# Changing a minibinder against RutB

The minibinder covers a surface of peroxyureidoacrylate/ureidoacrylate amidohydrolase RutB formed by helical segments and a neighbouring loop. Arginine and lysine give this patch much positive charge, with glutamates, prolines and other uncharged residues among them. The binder, 84 residues long, meets it with its first and second helices.

Target sequence: MTKDYEKNTTGLLLVDPYNDFLSPEGKSFTRAKEVADSVNLFEHLKAILSSVRKVGIQVFFVPHHRSEPDDFQNWKHPTPYQLRTKERQVFAKGTWGGEFHSDFQPQKGDVIIKEHWGSSGFANTDLDHQLKMHGVQKIIVIGMLANTCIEATARFGMELGYHVTLVKDATAAFSKEAMHAAHEINGPTFAHAIRTTKELLALM

Starting binder sequence: MSAGDAKTIRELEEKIEVMYKIEAALDDAEDEAMLKMSYNKEDGELADKYKARYDTLKAQGEIATAVFKYLRRQLYEARRIAAS

Folding the sequences together gives this model.
Amino acid sequence: MTKDYEKNTTGLLLVDPYNDFLSPEGKSFTRAKEVADSVNLFEHLKAILSSVRKVGIQVFFVPHHRSEPDDFQNWKHPTPYQLRTKERQVFAKGTWGGEFHSDFQPQKGDVIIKEHWGSSGFANTDLDHQLKMHGVQKIIVIGMLANTCIEATARFGMELGYHVTLVKDATAAFSKEAMHAAHEINGPTFAHAIRTTKELLALM
Amino acid sequence: MSAGDAKTIRELEEKIEVMYKIEAALDDAEDEAMLKMSYNKEDGELADKYKARYDTLKAQGEIATAVFKYLRRQLYEARRIAAS
Repeated sequence: MTKDYEKNTTGLLLVDPYNDFLSPEGKSFTRAKEVADSVNLFEHLKAILSSVRKVGIQVFFVPHHRSEPDDFQNWKHPTPYQLRTKERQVFAKGTWGGEFHSDFQPQKGDVIIKEHWGSSGFANTDLDHQLKMHGVQKIIVIGMLANTCIEATARFGMELGYHVTLVKDATAAFSKEAMHAAHEINGPTFAHAIRTTKELLALM
Repeated sequence: MSAGDAKTIRELEEKIEVMYKIEAALDDAEDEAMLKMSYNKEDGELADKYKARYDTLKAQGEIATAVFKYLRRQLYEARRIAAS
């Protein structure tokens, strides 16, 4: 990798910037807090979002399905993880927890992608279509969680032909072990670059 | 800010940090029980045991969350008073 992130062919994917992940009273904030604090997550997310907007890189919001009480009612094979998400009503539609954090709101020109039902922001959504219509060839994937929606979205992006950058301190997980798995074990098999926020911002 | 206000705020912050750890531990235990129940669903007795464990942990987690939210509101109020 020797190329800068050109504004016309780069997209930022901001994954699941929900209050339930990023705000102190969020349903999943507590589980991520130790890891998030260890990488200064909130500051890094803000810095990256600010920088990409300043240089003109297109921002894509990539949201997980916001929970509804009847989720998976007729599904034959929901996973235990999906059933727990429904049970807890994480990112519940119509609630504060299911809103994007106040510091990570869509602005004019940002693209909000159709919600996905599992882990990959590409799965049965308009993400690939929107990326292609905006001329995107390289994606930078930040947000929550490192070993689930971030990893699945980034891997799917690689398989669809995108250049994929992970930012290992602009994401978090529920444990240090999950962070290690995402960035040291799994990420090298699909990401073209795994950077720190500092390294990323130096290339913008 | 008065010395009394500062002490109140520090005590609430310390209690809230304890609650973060309690909630994280309960959430982890809930996930483990849920997964074990699901992976053992063909063993009805074992699945029932993990369901009961899950239900207990879920109830404990709901109580912990209520205490956490109460403490957070007390902290917001304490900070507002100290700033006025």

Every structure and every effect on binding described here is computed, not measured. Each trial alters the working design, the best variant so far, and is compared with it.

## Trial 1: D28E

Binder Asp28, in the first helix, forms a salt bridge with target Arg31. What happens when it becomes glutamate, one carbon longer?

Result: The modelled interface improves, and D28E enters the working design. Glu28 lies against Arg31 without the bridge, while binder Asp27 gains a salt bridge to that arginine and binder Ala24 meets target Thr30. The benefit may come from these neighbours fitting better.

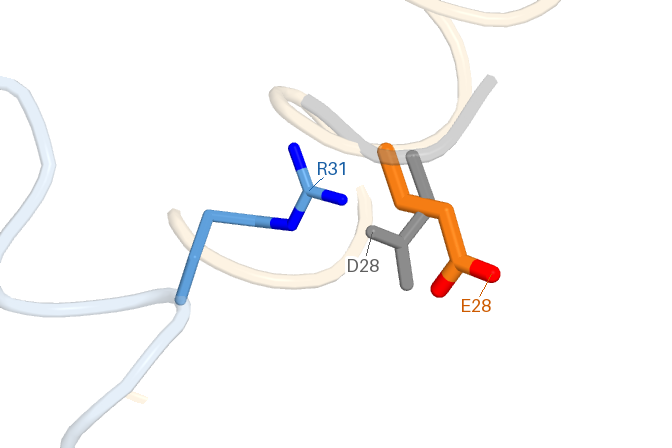
D28E beside target Arg31, with the old side chain gray, the new one orange and the target blue. Dashes in these pictures mark polar contacts in a single prediction; the description keeps to bonds found in a majority of the models.

## Trial 2: D27E + E28R

Binder Asp27 pairs with target Arg31 and Arg88, and binder Glu28 rests against Arg31. What follows from lengthening the first and reversing the charge of the second?

Result: Predicted affinity decreases. Glu27 forms no salt bridges, Arg28 only grazes target Arg31 and Phe174, and the second helix loses contacts with the target loop. Charge repulsion may contribute, but this trial cannot apportion the loss.

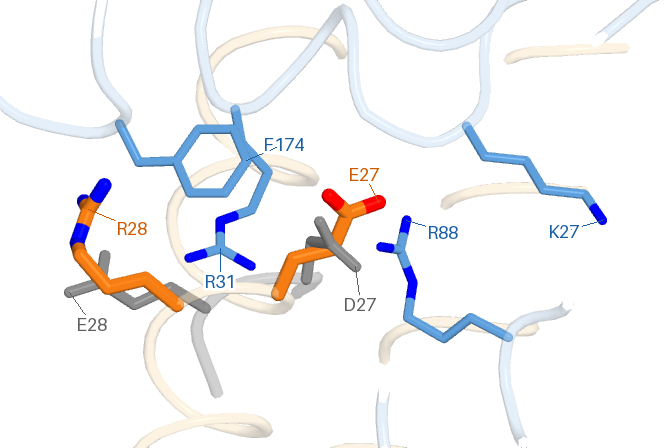
D27E + E28R with target Lys27, Arg31, Arg88 and Phe174.

## Trial 3: D27E

How does the design fare if binder Asp27, the partner of target Arg31 and Arg88, becomes glutamate with no other change?

Result: The modelled interface deteriorates. Glu27 keeps the bridge to Arg88 and hydrogen-bonds to target Thr30, but loses the bridge to Arg31. Binder Phe68 also leaves target Glu25. The shorter aspartate probably places its charge better between the arginines.

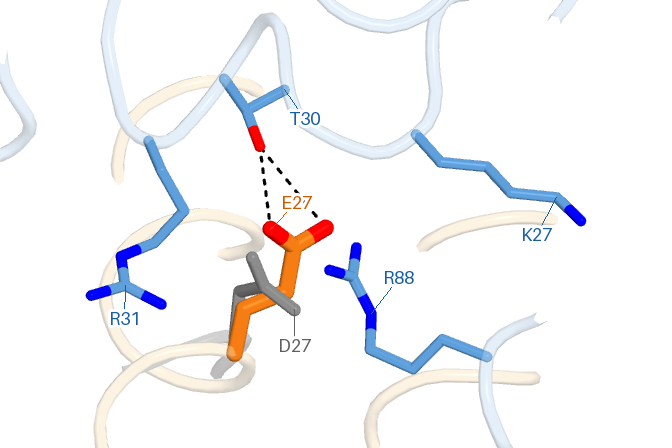
D27E with target Lys27, Thr30, Arg31 and Arg88.

## Trial 4: A24L

Binder Ala24, in the first helix, sets its methyl group against target Thr30. What does a larger leucine do here?

Result: Predicted affinity decreases sharply, and the binder can no longer be placed reliably on the target. There are no trustworthy contacts to inspect, but the space may be too tight for leucine.

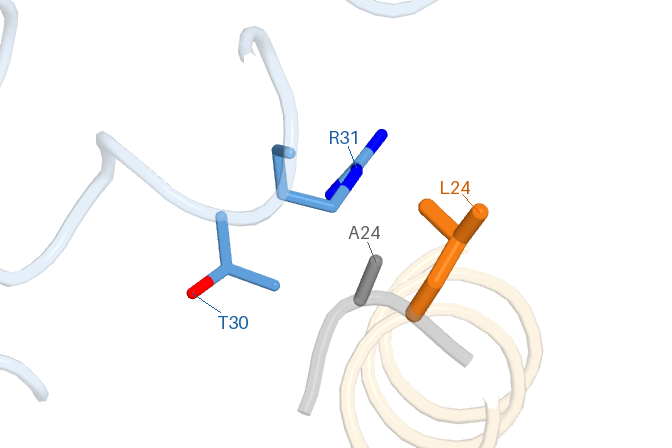
A24L with target Thr30 and Arg31.

## Trial 5: D31R

Binder Asp31, in the first helix, forms salt bridges with target Arg31 and Arg84. What is the effect of making it an arginine?

Result: The modelled interface deteriorates greatly, leaving the binding arrangement uncertain. The likely cause is that a bulky positive group faces the target's arginines where an acid used to attract them.

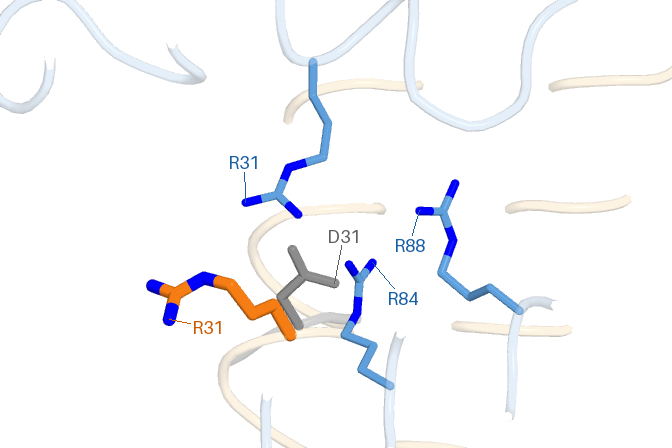
Binder D31R with target Arg31, Arg84 and Arg88.

## Trial 6: E23D + D27E

On the binder's first helix, Glu23 touches target Thr30, and Asp27 bridges target Arg31 and Arg88. What if the two acids swap lengths?

Result: The swap decreases predicted affinity. Each new residue hydrogen-bonds to Thr30, but the bridge from position 27 to Arg31 disappears, as does the packing of binder Glu28 and Phe68. D27E is unfavorable alone, so the part played by E23D is unclear.

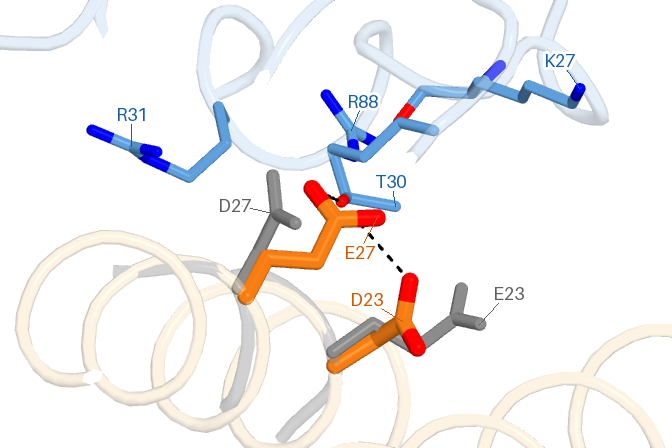
E23D + D27E with target Lys27, Thr30, Arg31 and Arg88.

## Trial 7: Y20L

Binder Tyr20, in the first helix, lies across target Phe29, Thr30 and Lys33. How does leucine, hydrophobic but not aromatic, compare?

Result: There is a large decrease in predicted affinity, and no dependable placement of the binder emerges. Hydrophobicity alone seems insufficient here, perhaps because branched leucine fits differently from a flat ring.

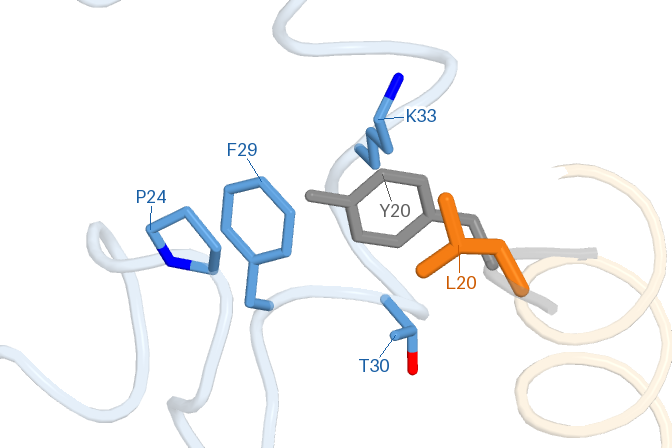
Y20L with target Pro24, Phe29, Thr30 and Lys33.

## Trial 8: Y20Q

What if polar glutamine takes the place of binder Tyr20 against target Phe29, Thr30 and Lys33?

Result: The modelled interface deteriorates. Gln20 reaches only Lys33, binder Glu17 loses its salt bridge to that lysine, and binder Glu28 and Phe68 part from target Arg31 and Pro24 respectively. The ring may help seat the surrounding interface.

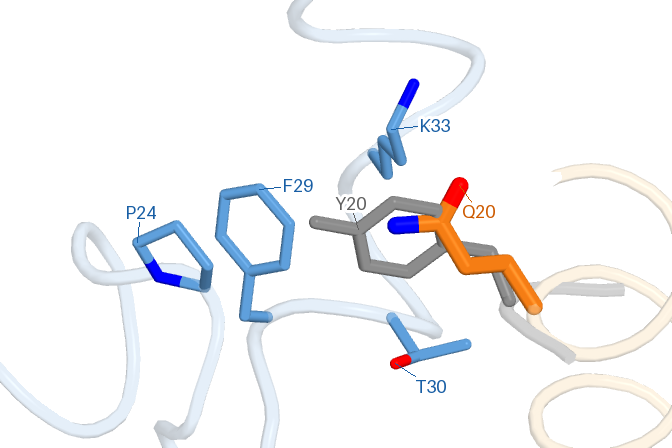
Y20Q with target Pro24, Phe29, Thr30 and Lys33.

## Trial 9: D27V + D31Q

Between them, binder Asp27 and Asp31 pair with target Arg31, Arg84 and Arg88. What comes of substituting neutral valine and glutamine?

Result: Predicted affinity decreases steeply, and the binder's position becomes uncertain. Lost charge pairing is a plausible cause, though valine is also a poor helix former, and neither change is tested alone.

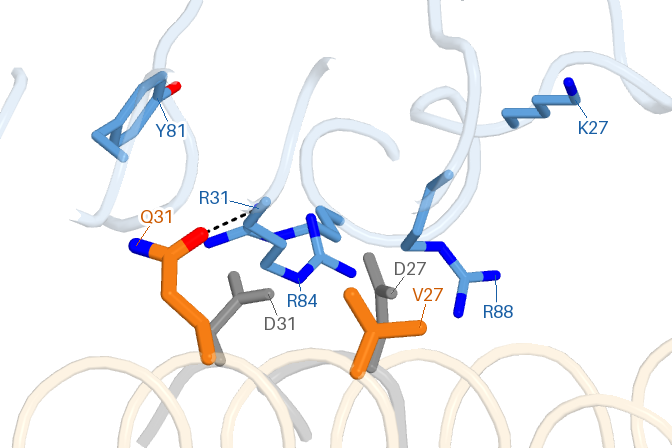
D27V + D31Q with target Lys27, Arg31, Tyr81, Arg84 and Arg88.

## Trial 10: M34F

Binder Met34, further along the first helix, leans on target Arg84. What happens when a rigid aromatic ring replaces its flexible chain?

Result: Predicted affinity increases, and M34F joins the working design. Phe34 keeps the contact with Arg84 and also reaches target Leu83 and Glu87. The ring probably covers more nonpolar surface, including the carbon stems of the charged residues.

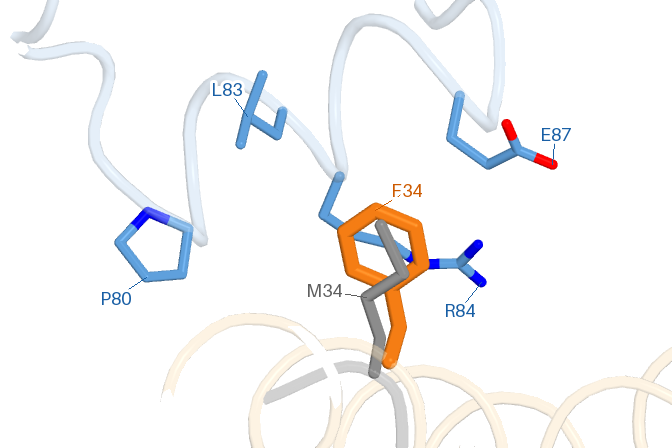
M34F with target Pro80, Leu83, Arg84 and Glu87.

## Trial 11: R72M

Binder Arg72, in the second helix, touches target Pro24 and forms a salt bridge with Glu25 in the same loop. How does uncharged methionine compare?

Result: The modelled interface holds about level, and the working design keeps arginine. Met72 touches only Glu25, and binder Lys69 loses its contact with that residue. The bridge seems to add little, perhaps because water competes for the charges.

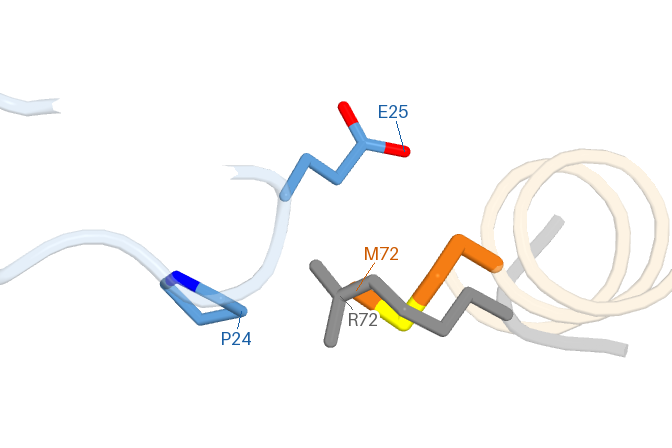
R72M with target Pro24 and Glu25.

## Trial 12: E28I

Binder Glu28 lies against target Arg31 without a salt bridge. What does nonpolar isoleucine do in its place?

Result: The modelled interface deteriorates. Ile28 still touches Arg31, so the contacts do not explain the loss. As glutamate also outperforms aspartate, reach and negative charge may matter together.

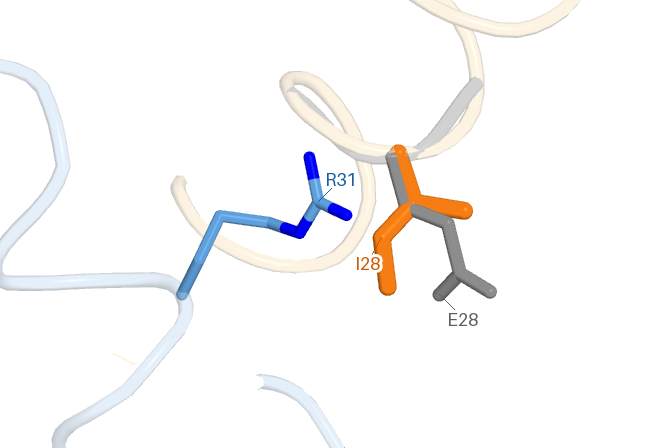
E28I with target Arg31.

## Trial 13: E23L + S38E

Binder Glu23 touches target Thr30, while Ser38, far along the same binder helix, touches target Pro80. What follows from removing an acid at the first site and adding one at the second?

Result: The modelled interface improves, and the working design takes both changes. Leu23 and Glu38 keep the same partners, so the contacts offer no clear explanation. Leucine may suit the threonine's methyl group, or glutamate the positive surroundings, but neither can be credited separately.

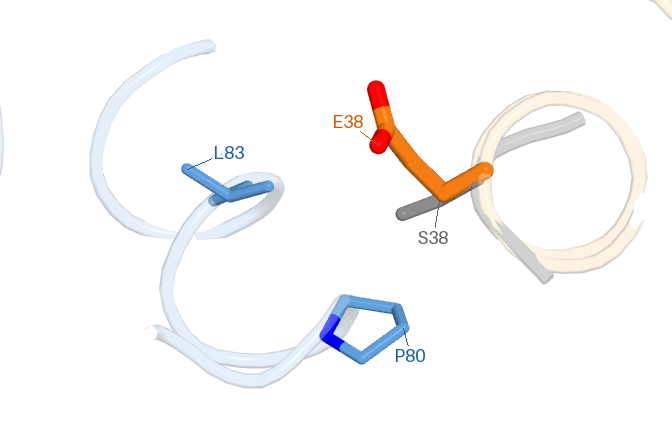
S38E with target Pro80 and Leu83.

## Trial 14: E30Q

Binder Glu30, in the first helix, forms a salt bridge with target Arg84. What if it becomes glutamine, similar in shape but neutral?

Result: Predicted affinity is essentially unchanged, and Glu30 stays. Gln30 hydrogen-bonds to Arg84, and binder Asp27 gains a salt bridge to that arginine, which may compensate for the missing charge.

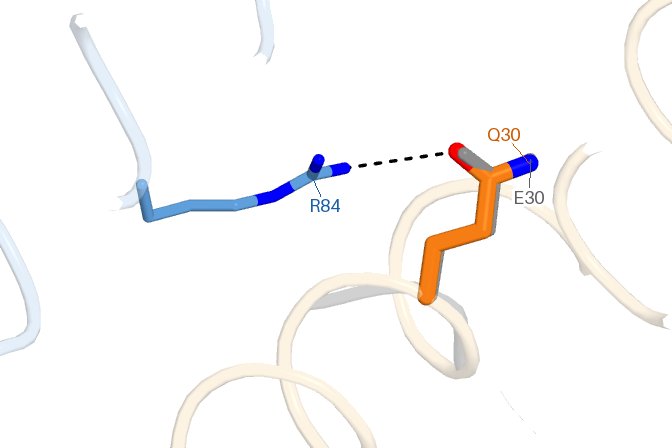
E30Q with target Arg84.

## Trial 15: Y39R

Binder Tyr39, late in the first helix, rests on target Pro80. How does the design respond to arginine here?

Result: The modelled interface is about as good as before, so Tyr39 remains. Arg39 merely brushes Pro80, suggesting that close packing from this position contributes little.

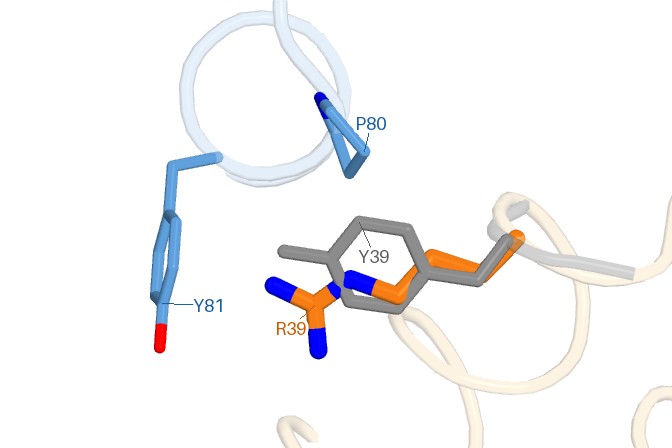
Y39R with target Pro80 and Tyr81.

## Trial 16: Y20T + F68Y

Binder Tyr20 covers target Phe29, Thr30 and Lys33, and binder Phe68, in the second helix, meets target Pro24 and Glu25. What happens when the first shrinks and the second gains a hydroxyl?

Result: Predicted affinity stays about the same, and neither change is kept. Thr20 retains Thr30 and Lys33 but not Phe29, while Tyr68 hydrogen-bonds to the Pro24 backbone and reaches Thr30. Binder Ala24 and Arg72 stop packing against target Thr30 and Glu25 respectively. Tyr68 may make up for the missing ring, although neither change is tested alone.

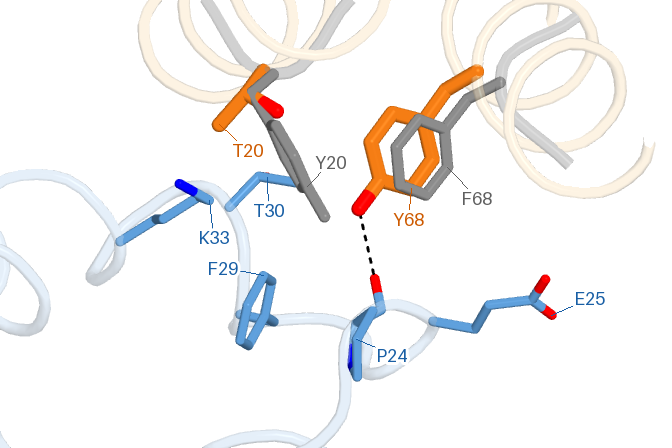
Y20T + F68Y with target Pro24, Glu25, Phe29, Thr30 and Lys33.

## Trial 17: R10K + Y39R

Binder Arg10, early in the first helix, has no lasting contact with the target, whereas binder Tyr39 touches target Pro80. What do lysine and arginine, respectively, do in their places?

Result: Predicted affinity hardly moves, and the working design stands. Lys10 likewise finds no steady partner, and Arg39 again only skims Pro80, consistent with both positions being peripheral.

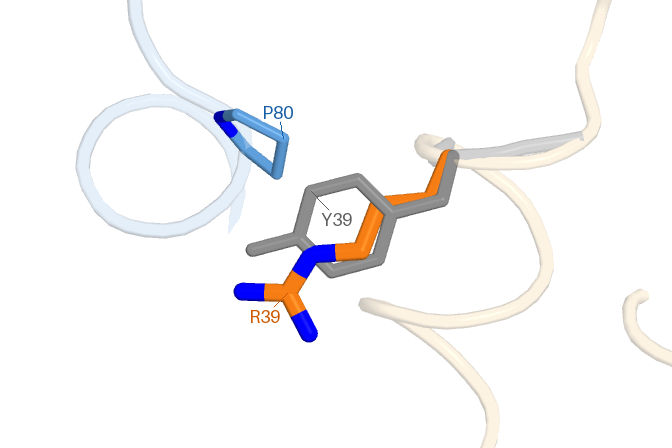
Y39R with target Pro80.

## The design with E23L + D28E + M34F + S38E

The best design overall is the one from trial 13. Its interface is modelled with confidence, and its predicted affinity is far higher than that of the starting binder.

Final binder sequence: MSAGDAKTIRELEEKIEVMYKILAALDEAEDEAFLKMEYNKEDGELADKYKARYDTLKAQGEIATAVFKYLRRQLYEARRIAAS

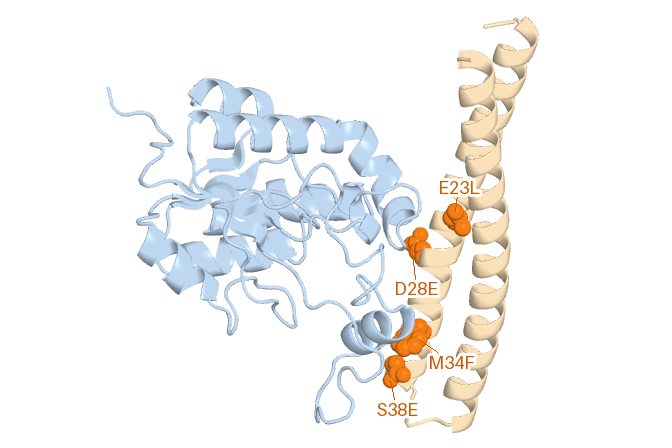
The final complex, with RutB pale blue, the binder pale orange and the side chains changed by E23L + D28E + M34F + S38E as orange spheres.

## What RutB wants from a binder

The predictions favor an acidic helix face against target Arg31, Arg84 and Arg88. Binder Asp27 and Asp31 appear to carry the charge pairing, with glutamate the best residue tried at position 28. On either side, they favor aromatic packing: binder Tyr20 on target Phe29, Thr30 and Lys33, and binder Phe34 on target Leu83, Arg84 and Glu87. In the binder, small alanine suits position 24, and Leu23 and Glu38 are favored as a pair.

Binder positions 10, 30, 39 and 72 tolerate the changes tried. The predictions argue against bulk at 24, a longer acid at 27, isoleucine at 28, positive charge at 31, and neutralizing 27 and 31 together. They also disfavor leucine or glutamine at 20, where the only tolerated replacement tried is threonine accompanied by Tyr68.